Target, holo-[acyl-carrier-protein] synthase from Campylobacter lari: MIGCDIVACSRIESIYNRHNTLFLDKFLSKQEQAYIKNTNTIAGFWAIKEAASKALGVGISKECSFFDIIIFKDNKNAPHIKFSTKVMKEFDIKSASVSVAHDGGFAIAVVAIEKN

Starting antibody Fv: VH: QVQLVQSGAEVKKPGASVKVSCKGSGYTLTDGFLHWVRQAPGQRLEWIGEIDLKDLETKYNQKFKGRVTLTVDISASTAYMELSSLRSEDTAVYYCARPHPDSPSSSIADIWGQGTLVTVSS VL: DVVMTQSPLSLPVTPGEPASISCRSSQSVEYLGVYSILNWYLQKPGQSPQLLIYGAERRASGVPDRFSGSGSGTDFTLKISRVEAEDVGVYYCMQGYDTPHTFGQGTKVEIK

A model of the two together, with the target as the first chain:
Amino acid sequence: MIGCDIVACSRIESIYNRHNTLFLDKFLSKQEQAYIKNTNTIAGFWAIKEAASKALGVGISKECSFFDIIIFKDNKNAPHIKFSTKVMKEFDIKSASVSVAHDGGFAIAVVAIEKN
Amino acid sequence: QVQLVQSGAEVKKPGASVKVSCKGSGYTLTDGFLHWVRQAPGQRLEWIGEIDLKDLETKYNQKFKGRVTLTVDISASTAYMELSSLRSEDTAVYYCARPHPDSPSSSIADIWGQGTLVTVSS
Amino acid sequence: DVVMTQSPLSLPVTPGEPASISCRSSQSVEYLGVYSILNWYLQKPGQSPQLLIYGAERRASGVPDRFSGSGSGTDFTLKISRVEAEDVGVYYCMQGYDTPHTFGQGTKVEIK
């Protein structure tokens, strides 16, 4: 199953510059916020969570919230995702892969999910 | 203690200008948005404009564009609103407002000045 | 301009009873589908406005937990679980999504 999302970095920058942590708390944990270097990081994380929810076929919903999708980075600073226990079981998830890119003022993420 | 203290009441004639000051104490006016809002007698609150204290960029309610100027003297921790070509309908209490320094947002109007009554009458 | 419409405009209450105030916007004030840029203020007689709720649902510092906000998009509600005498005044919703930022007409809450 594959999902993708694209977001204009300017949309993220606009709200972040005015509402900072109040905005971030709507879709990122404190642990995820610790990875933020700039607004491009925030846009990438937004795109990752949207892409993951689309890969499950449900979008951000009761079945899969922003907080059911967990972003972390490895020792090479590459992004990865995992899901809450609830979502792993409900959707029979074996593994997930993510890639994110930034260009031309946009962030794009692709998430591939393998089922059992 | 974080406060905004405004200049005193003013009485003006139509066609004049008024300049209201808003002095910050207990913190410095160095970042965040400072808003100006007015309230005519018996009327709702009305946003006049804002100044981003980081880069001093301004946005104005188009109703007032051309007549309002927002400025800041950072060294004095004082913001100013100047309204020109005054009319009787400009009679109102004028407020400055800004986020608390500990606010999670740089734009929320949390701390309000005490208000400055501007009366425009012939 | 985004028009903010409050209901009711006058709300007489008995102390200890709940109160509910509605605010509707003429267009969505919700950014990216997750953050409604909507604040609630109380203006007590003879005073400056004071912030009660921001981001539609977050209580400002020092605001009692009897105040709560809810809603998203275009429809918002402020609730007071048990009205106290000190809660009298005019309540305003305000959108900060688009410029000019705009306020509702106000809801006058008073003890009957």

The site is mostly helical, covering much of the target from R11 to K26, together with W46 and F66. At the start, VH surrounds target R18, while VL lies across target I15, H19, L22, K26 and the aromatic residues F23, W46 and F66.

Antibody residues are marked VH or VL, and unmarked residues belong to the target. Numbering is sequential along each chain and follows no antibody scheme. All structures and binding changes described here are computational predictions, not experimental observations.

## Design 1: VH S107N

VH S107N is predicted to weaken binding relative to the start. In CDR-H3, VH S107 rests against R18 and hydrogen bonds to it, including backbone to backbone. The asparagine cannot be placed reliably, so it is unclear which of these contacts suffer. The start remains the running best.

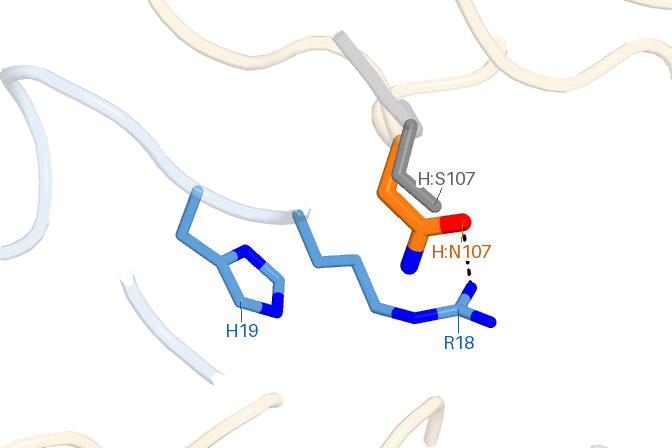
VH S107N beside target R18 and H19, with the old side chain in gray, the new one in orange and target residues in blue. These views use one predicted model apiece and draw its polar contacts as dashes; the text follows the consensus of the predictions, so the two can differ.

## Design 2: VL R58Y

VL R58Y leaves predicted binding about the same. The tyrosine keeps this CDR-L2 position against L22 and adds packing and a hydrogen bond with K26. Elsewhere, VH S106 gains a hydrogen bond to N20 and VL Y31 loses contact with R11. The exchange brings no net benefit and is not kept.

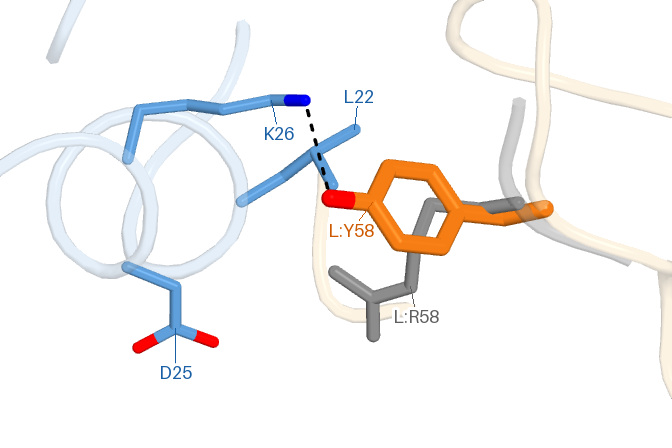
VL R58Y with target L22, D25 and K26.

## Design 3: VH F33Y

VH F33Y is computed to be neutral and is not carried forward. Either ring at this CDR-H1 position lies against R18, and the added hydroxyl finds no new partner on the target.

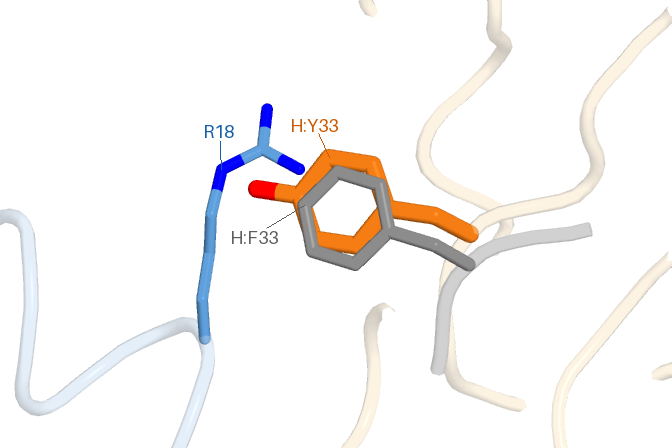
VH F33Y next to target R18.

## Design 4: VL R58V

With VL R58V, predicted binding is essentially unchanged. The shorter valine gives up the contact with L22 and makes no lasting replacement, which suggests that this contact contributes little. The arginine stays.

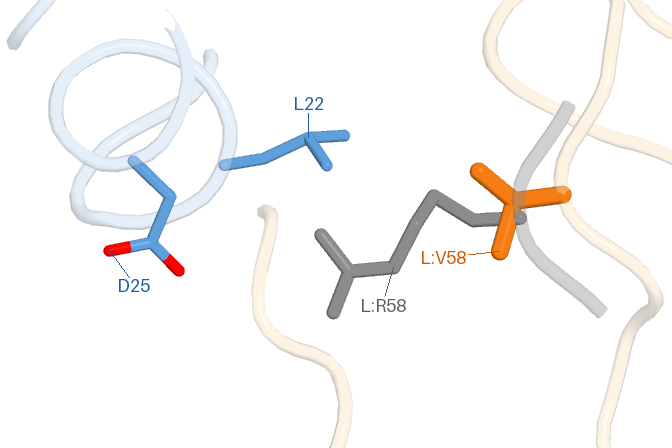
VL R58V with target L22 and D25.

## Design 5: VH P104N

VH P104N is predicted to strengthen binding and gives a new running best. The CDR-H3 proline meets T21 through a hydrogen bond between backbones. Asparagine also bonds to T21, though no longer backbone to backbone, while VH S105 loses its hydrogen bond to H19. A polar side chain or a less constrained loop may suit this edge of the site.

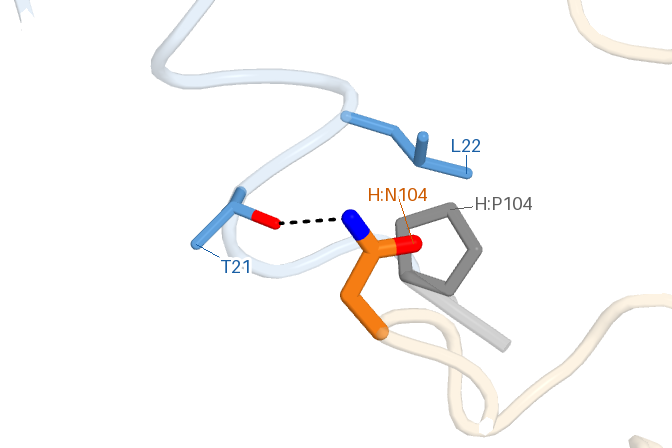
VH P104N near target T21 and L22.

## Design 6: VL V34M

VL V34M is computed to be unfavorable and is dropped. In the running best, this CDR-L1 valine nestles among F23, K26, W46 and F66. Methionine trades F23 for F27. VL L32 gains contact with I15, but VL Y35 loses it, and VH S107 loses a hydrogen bond to R18. The longer side chain may disturb the fit of the wider interface.

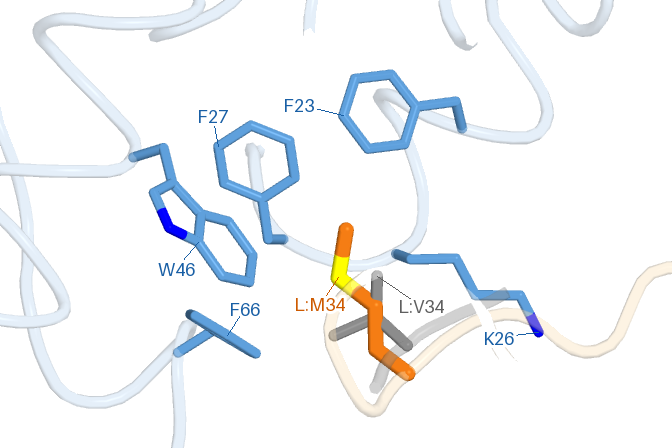
VL V34M among target F23, K26, F27, W46 and F66.

## Design 7: VH S107D

VH S107D is computed to be favorable and joins VH P104N in the running best. Aspartate still lies against R18 and forms a salt bridge where serine offered hydrogen bonds. The charge pairing probably outweighs a lost bond from VH S106 to the N17 backbone. Similarly sized asparagine is unfavorable in the starting design, which also points to charge.

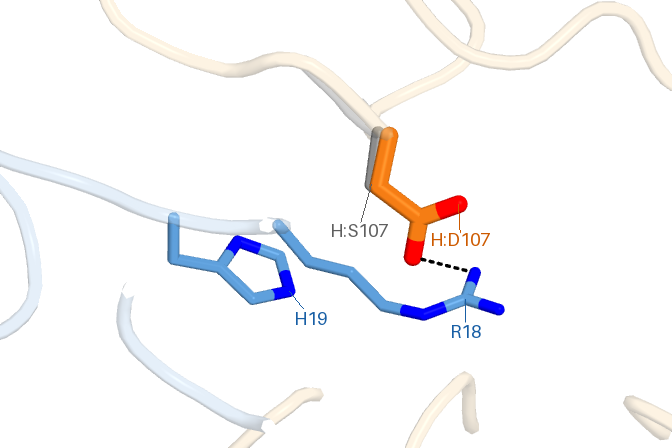
VH S107D beside target R18 and H19.

## Design 8: VH F33L

VH F33L is predicted to weaken binding greatly, so the phenylalanine stays. Leucine only grazes R18, and VH S106 also loses its packing there. Since tyrosine is tolerated, a flat aromatic face seems to be what supports the arginine.

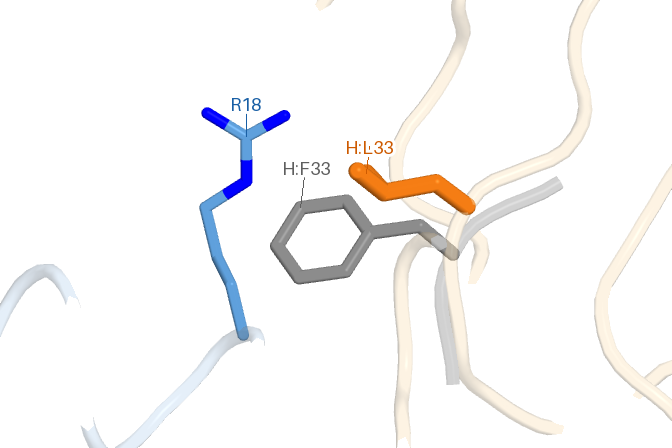
VH F33L next to target R18.

## Design 9: VL I37D

VL I37D is predicted to strengthen binding and is added to the running best. The CDR-L1 isoleucine touches I15 and H19. Aspartate leaves I15 but stays against H19 and hydrogen bonds to it. VH S105 regains its own bond to H19, while VL Y35 loses contact with K26. The histidine's polar ring probably prefers a hydrogen-bonding partner to a purely nonpolar neighbor.

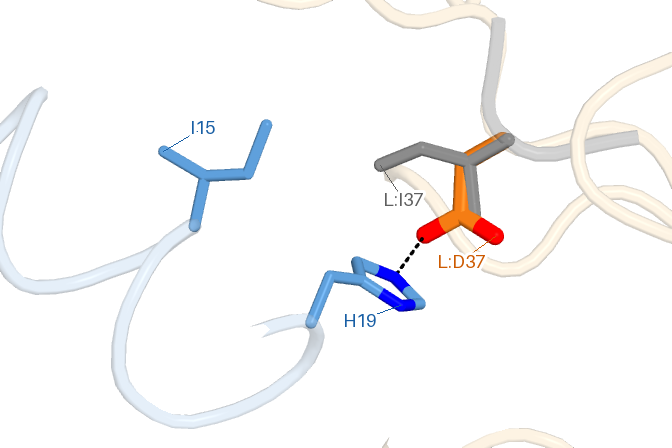
VL I37D with target I15 and H19.

## Design 10: VL V34E

VL V34E is computed to be strongly unfavorable and is set aside. Glutamate keeps W46 and F66 but loses F23 and K26, forming no salt bridge with the lysine. The likely cost is a charge left unpaired against aromatic rings.

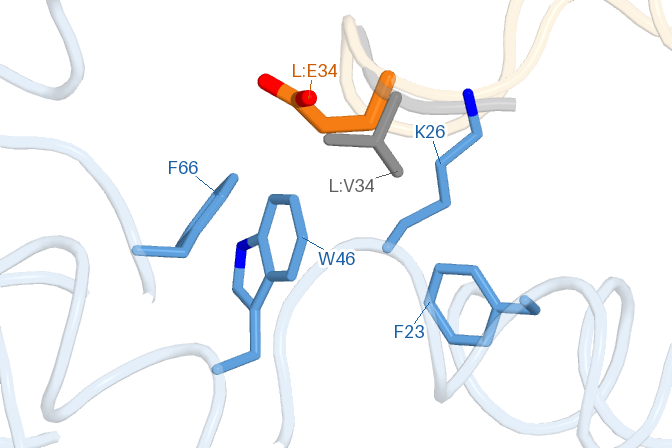
VL V34E among target F23, K26, W46 and F66.

## Design 11: VH E50K

VH E50K is predicted to weaken binding sharply. It replaces a CDR-H2 salt bridge to R18 with a positive charge beside that arginine. The surroundings rearrange: R18 gains a salt bridge with VL D37 and hydrogen bonds with VL Y31 and VH S106, loses packing from VH S106, and is no longer near VH K59. These shifts apparently cannot offset the charge reversal, and the glutamate is retained.

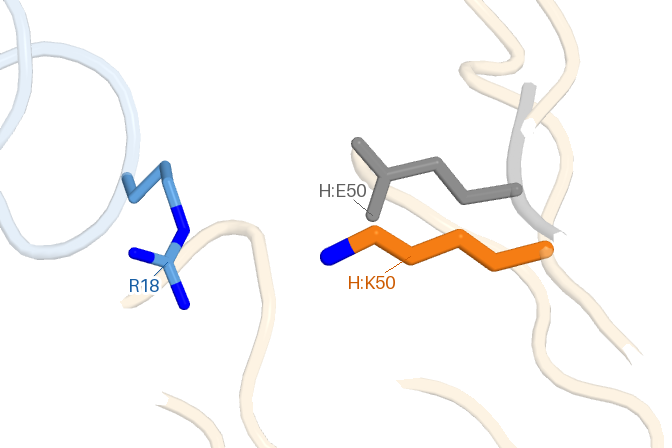
VH E50K next to target R18.

## Design 12: VH I108L

VH I108L is computed to be unfavorable and is not kept. In the running best, this CDR-H3 isoleucine leans on H19, whereas leucine makes no consistent contact with the target. The two are the same size, so the position of the branch probably matters.

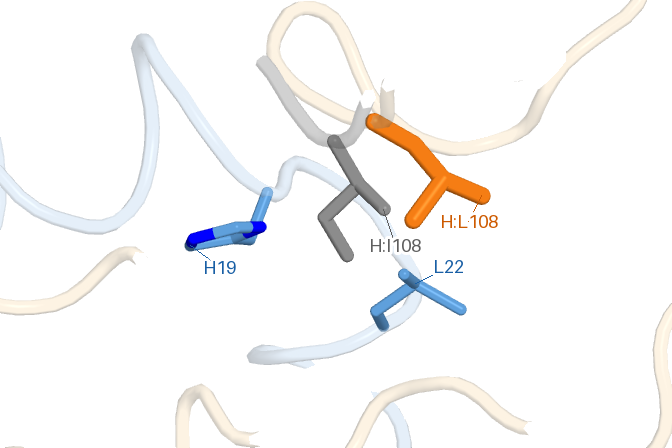
VH I108L near target H19 and L22.

## Design 13: VH F33S

VH F33S is predicted to weaken binding by a large margin and is discarded. Serine has no stable contact with the target, and VH S106 exchanges its packing against R18 for a hydrogen bond to that residue's backbone. As with leucine, the missing ring is the likely cause.

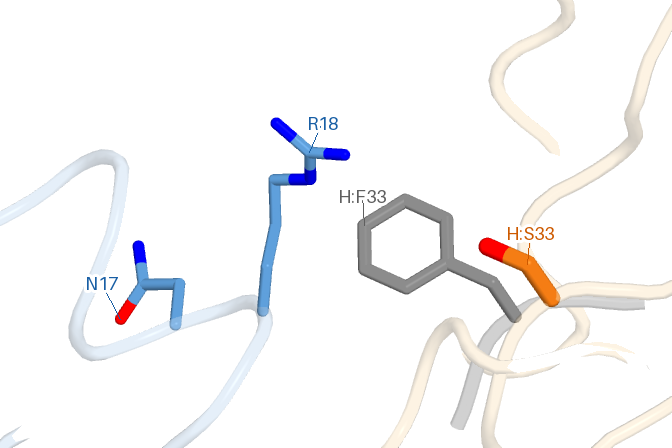
VH F33S with target N17 and R18.

## Design 14: VL L32W

VL L32W is computed to be highly unfavorable, leaving the running best as it is. The CDR-L1 leucine fits against F23 and W46. Tryptophan may be too bulky here, but its position is too uncertain for contacts to explain the result.

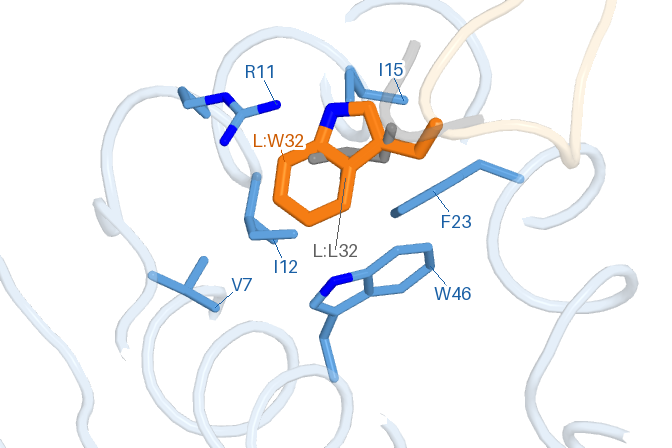
VL L32W among target R11, I12, I15, F23 and W46.

## Design 15: VL Y35F

VL Y35F makes little difference to predicted binding and is not adopted. The CDR-L1 ring still covers I15, H19 and L22 but loses its hydrogen bond to H19. Elsewhere, VH N104 gains a backbone hydrogen bond with L22 and VL V34 loses contact with F23. The hydroxyl appears dispensable.

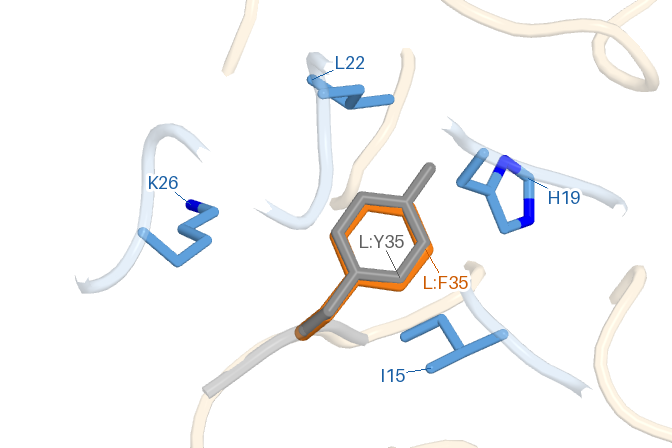
VL Y35F with target I15, H19, L22 and K26.

## Design 16: VH K59A

VH K59A is predicted to weaken binding, so the lysine stays. This CDR-H2 residue puts a positive charge close to R18, and alanine has no regular contact with the target. Removing a like charge would ordinarily be expected to help, so the contacts do not account for this outcome.

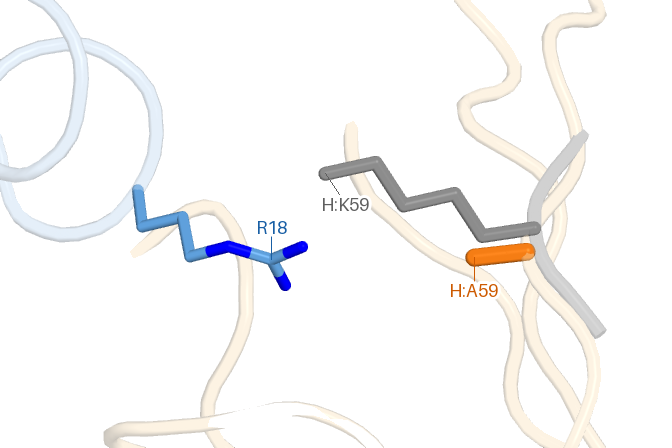
VH K59A next to target R18.

## Design 17: VL Y31F

VL Y31F is computed to be neutral and is not carried forward. In the running best, this CDR-L1 tyrosine simply rests on I15, and phenylalanine does the same without the hydroxyl.

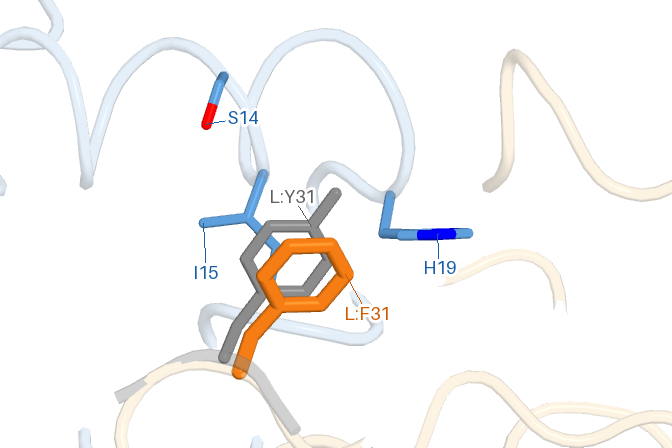
VL Y31F near target S14, I15 and H19.

## The overall best

The best of the series is design 9, VH P104N + VH S107D + VL I37D, which is predicted to bind far more strongly than the start.

Its sequence: VH: QVQLVQSGAEVKKPGASVKVSCKGSGYTLTDGFLHWVRQAPGQRLEWIGEIDLKDLETKYNQKFKGRVTLTVDISASTAYMELSSLRSEDTAVYYCARPHPDSNSSDIADIWGQGTLVTVSS VL: DVVMTQSPLSLPVTPGEPASISCRSSQSVEYLGVYSDLNWYLQKPGQSPQLLIYGAERRASGVPDRFSGSGSGTDFTLKISRVEAEDVGVYYCMQGYDTPHTFGQGTKVEIK

The interface is modelled with moderate confidence. In this structure, VH N104 lies against L22 instead of bonding to T21, and VH D107 makes a backbone hydrogen bond with R18 alongside its salt bridge.

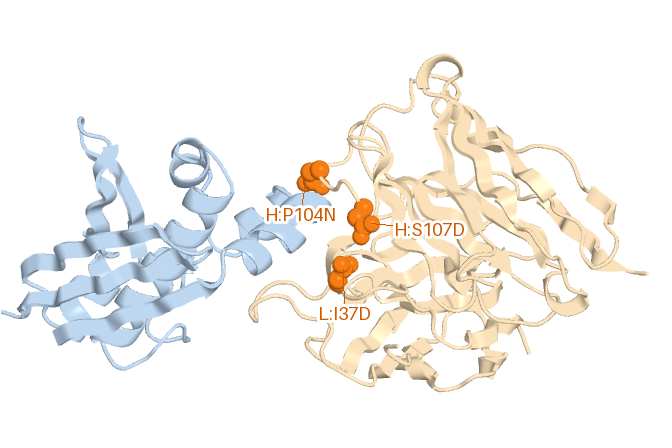
The whole final complex, with the target in pale blue, the antibody in pale orange and side chains that differ from the start as orange spheres.

## What this target wants

Around R18, the predictions favor acidic side chains at VH 50 and VH 107 and an aromatic ring at VH 33. At H19, they favor a hydrogen-bonding aspartate at VL 37 and isoleucine over leucine at VH 108. Near T21 and L22, asparagine is preferred to proline at VH 104.

The patch formed by F23, W46 and F66 is best served by the modestly sized nonpolar VL L32 and VL V34. The rings at VL 31 and VL 35 can each be tyrosine or phenylalanine, and VL 58 tolerates quite different side chains.

The largest predicted penalties come from removing the ring at VH 33, reversing the charge at VH 50, or placing tryptophan at VL 32 or glutamate at VL 34. The predictions also disfavor methionine at VL 34, asparagine at VH 107 and alanine at VH 59, even though the lysine there sits close to a like charge.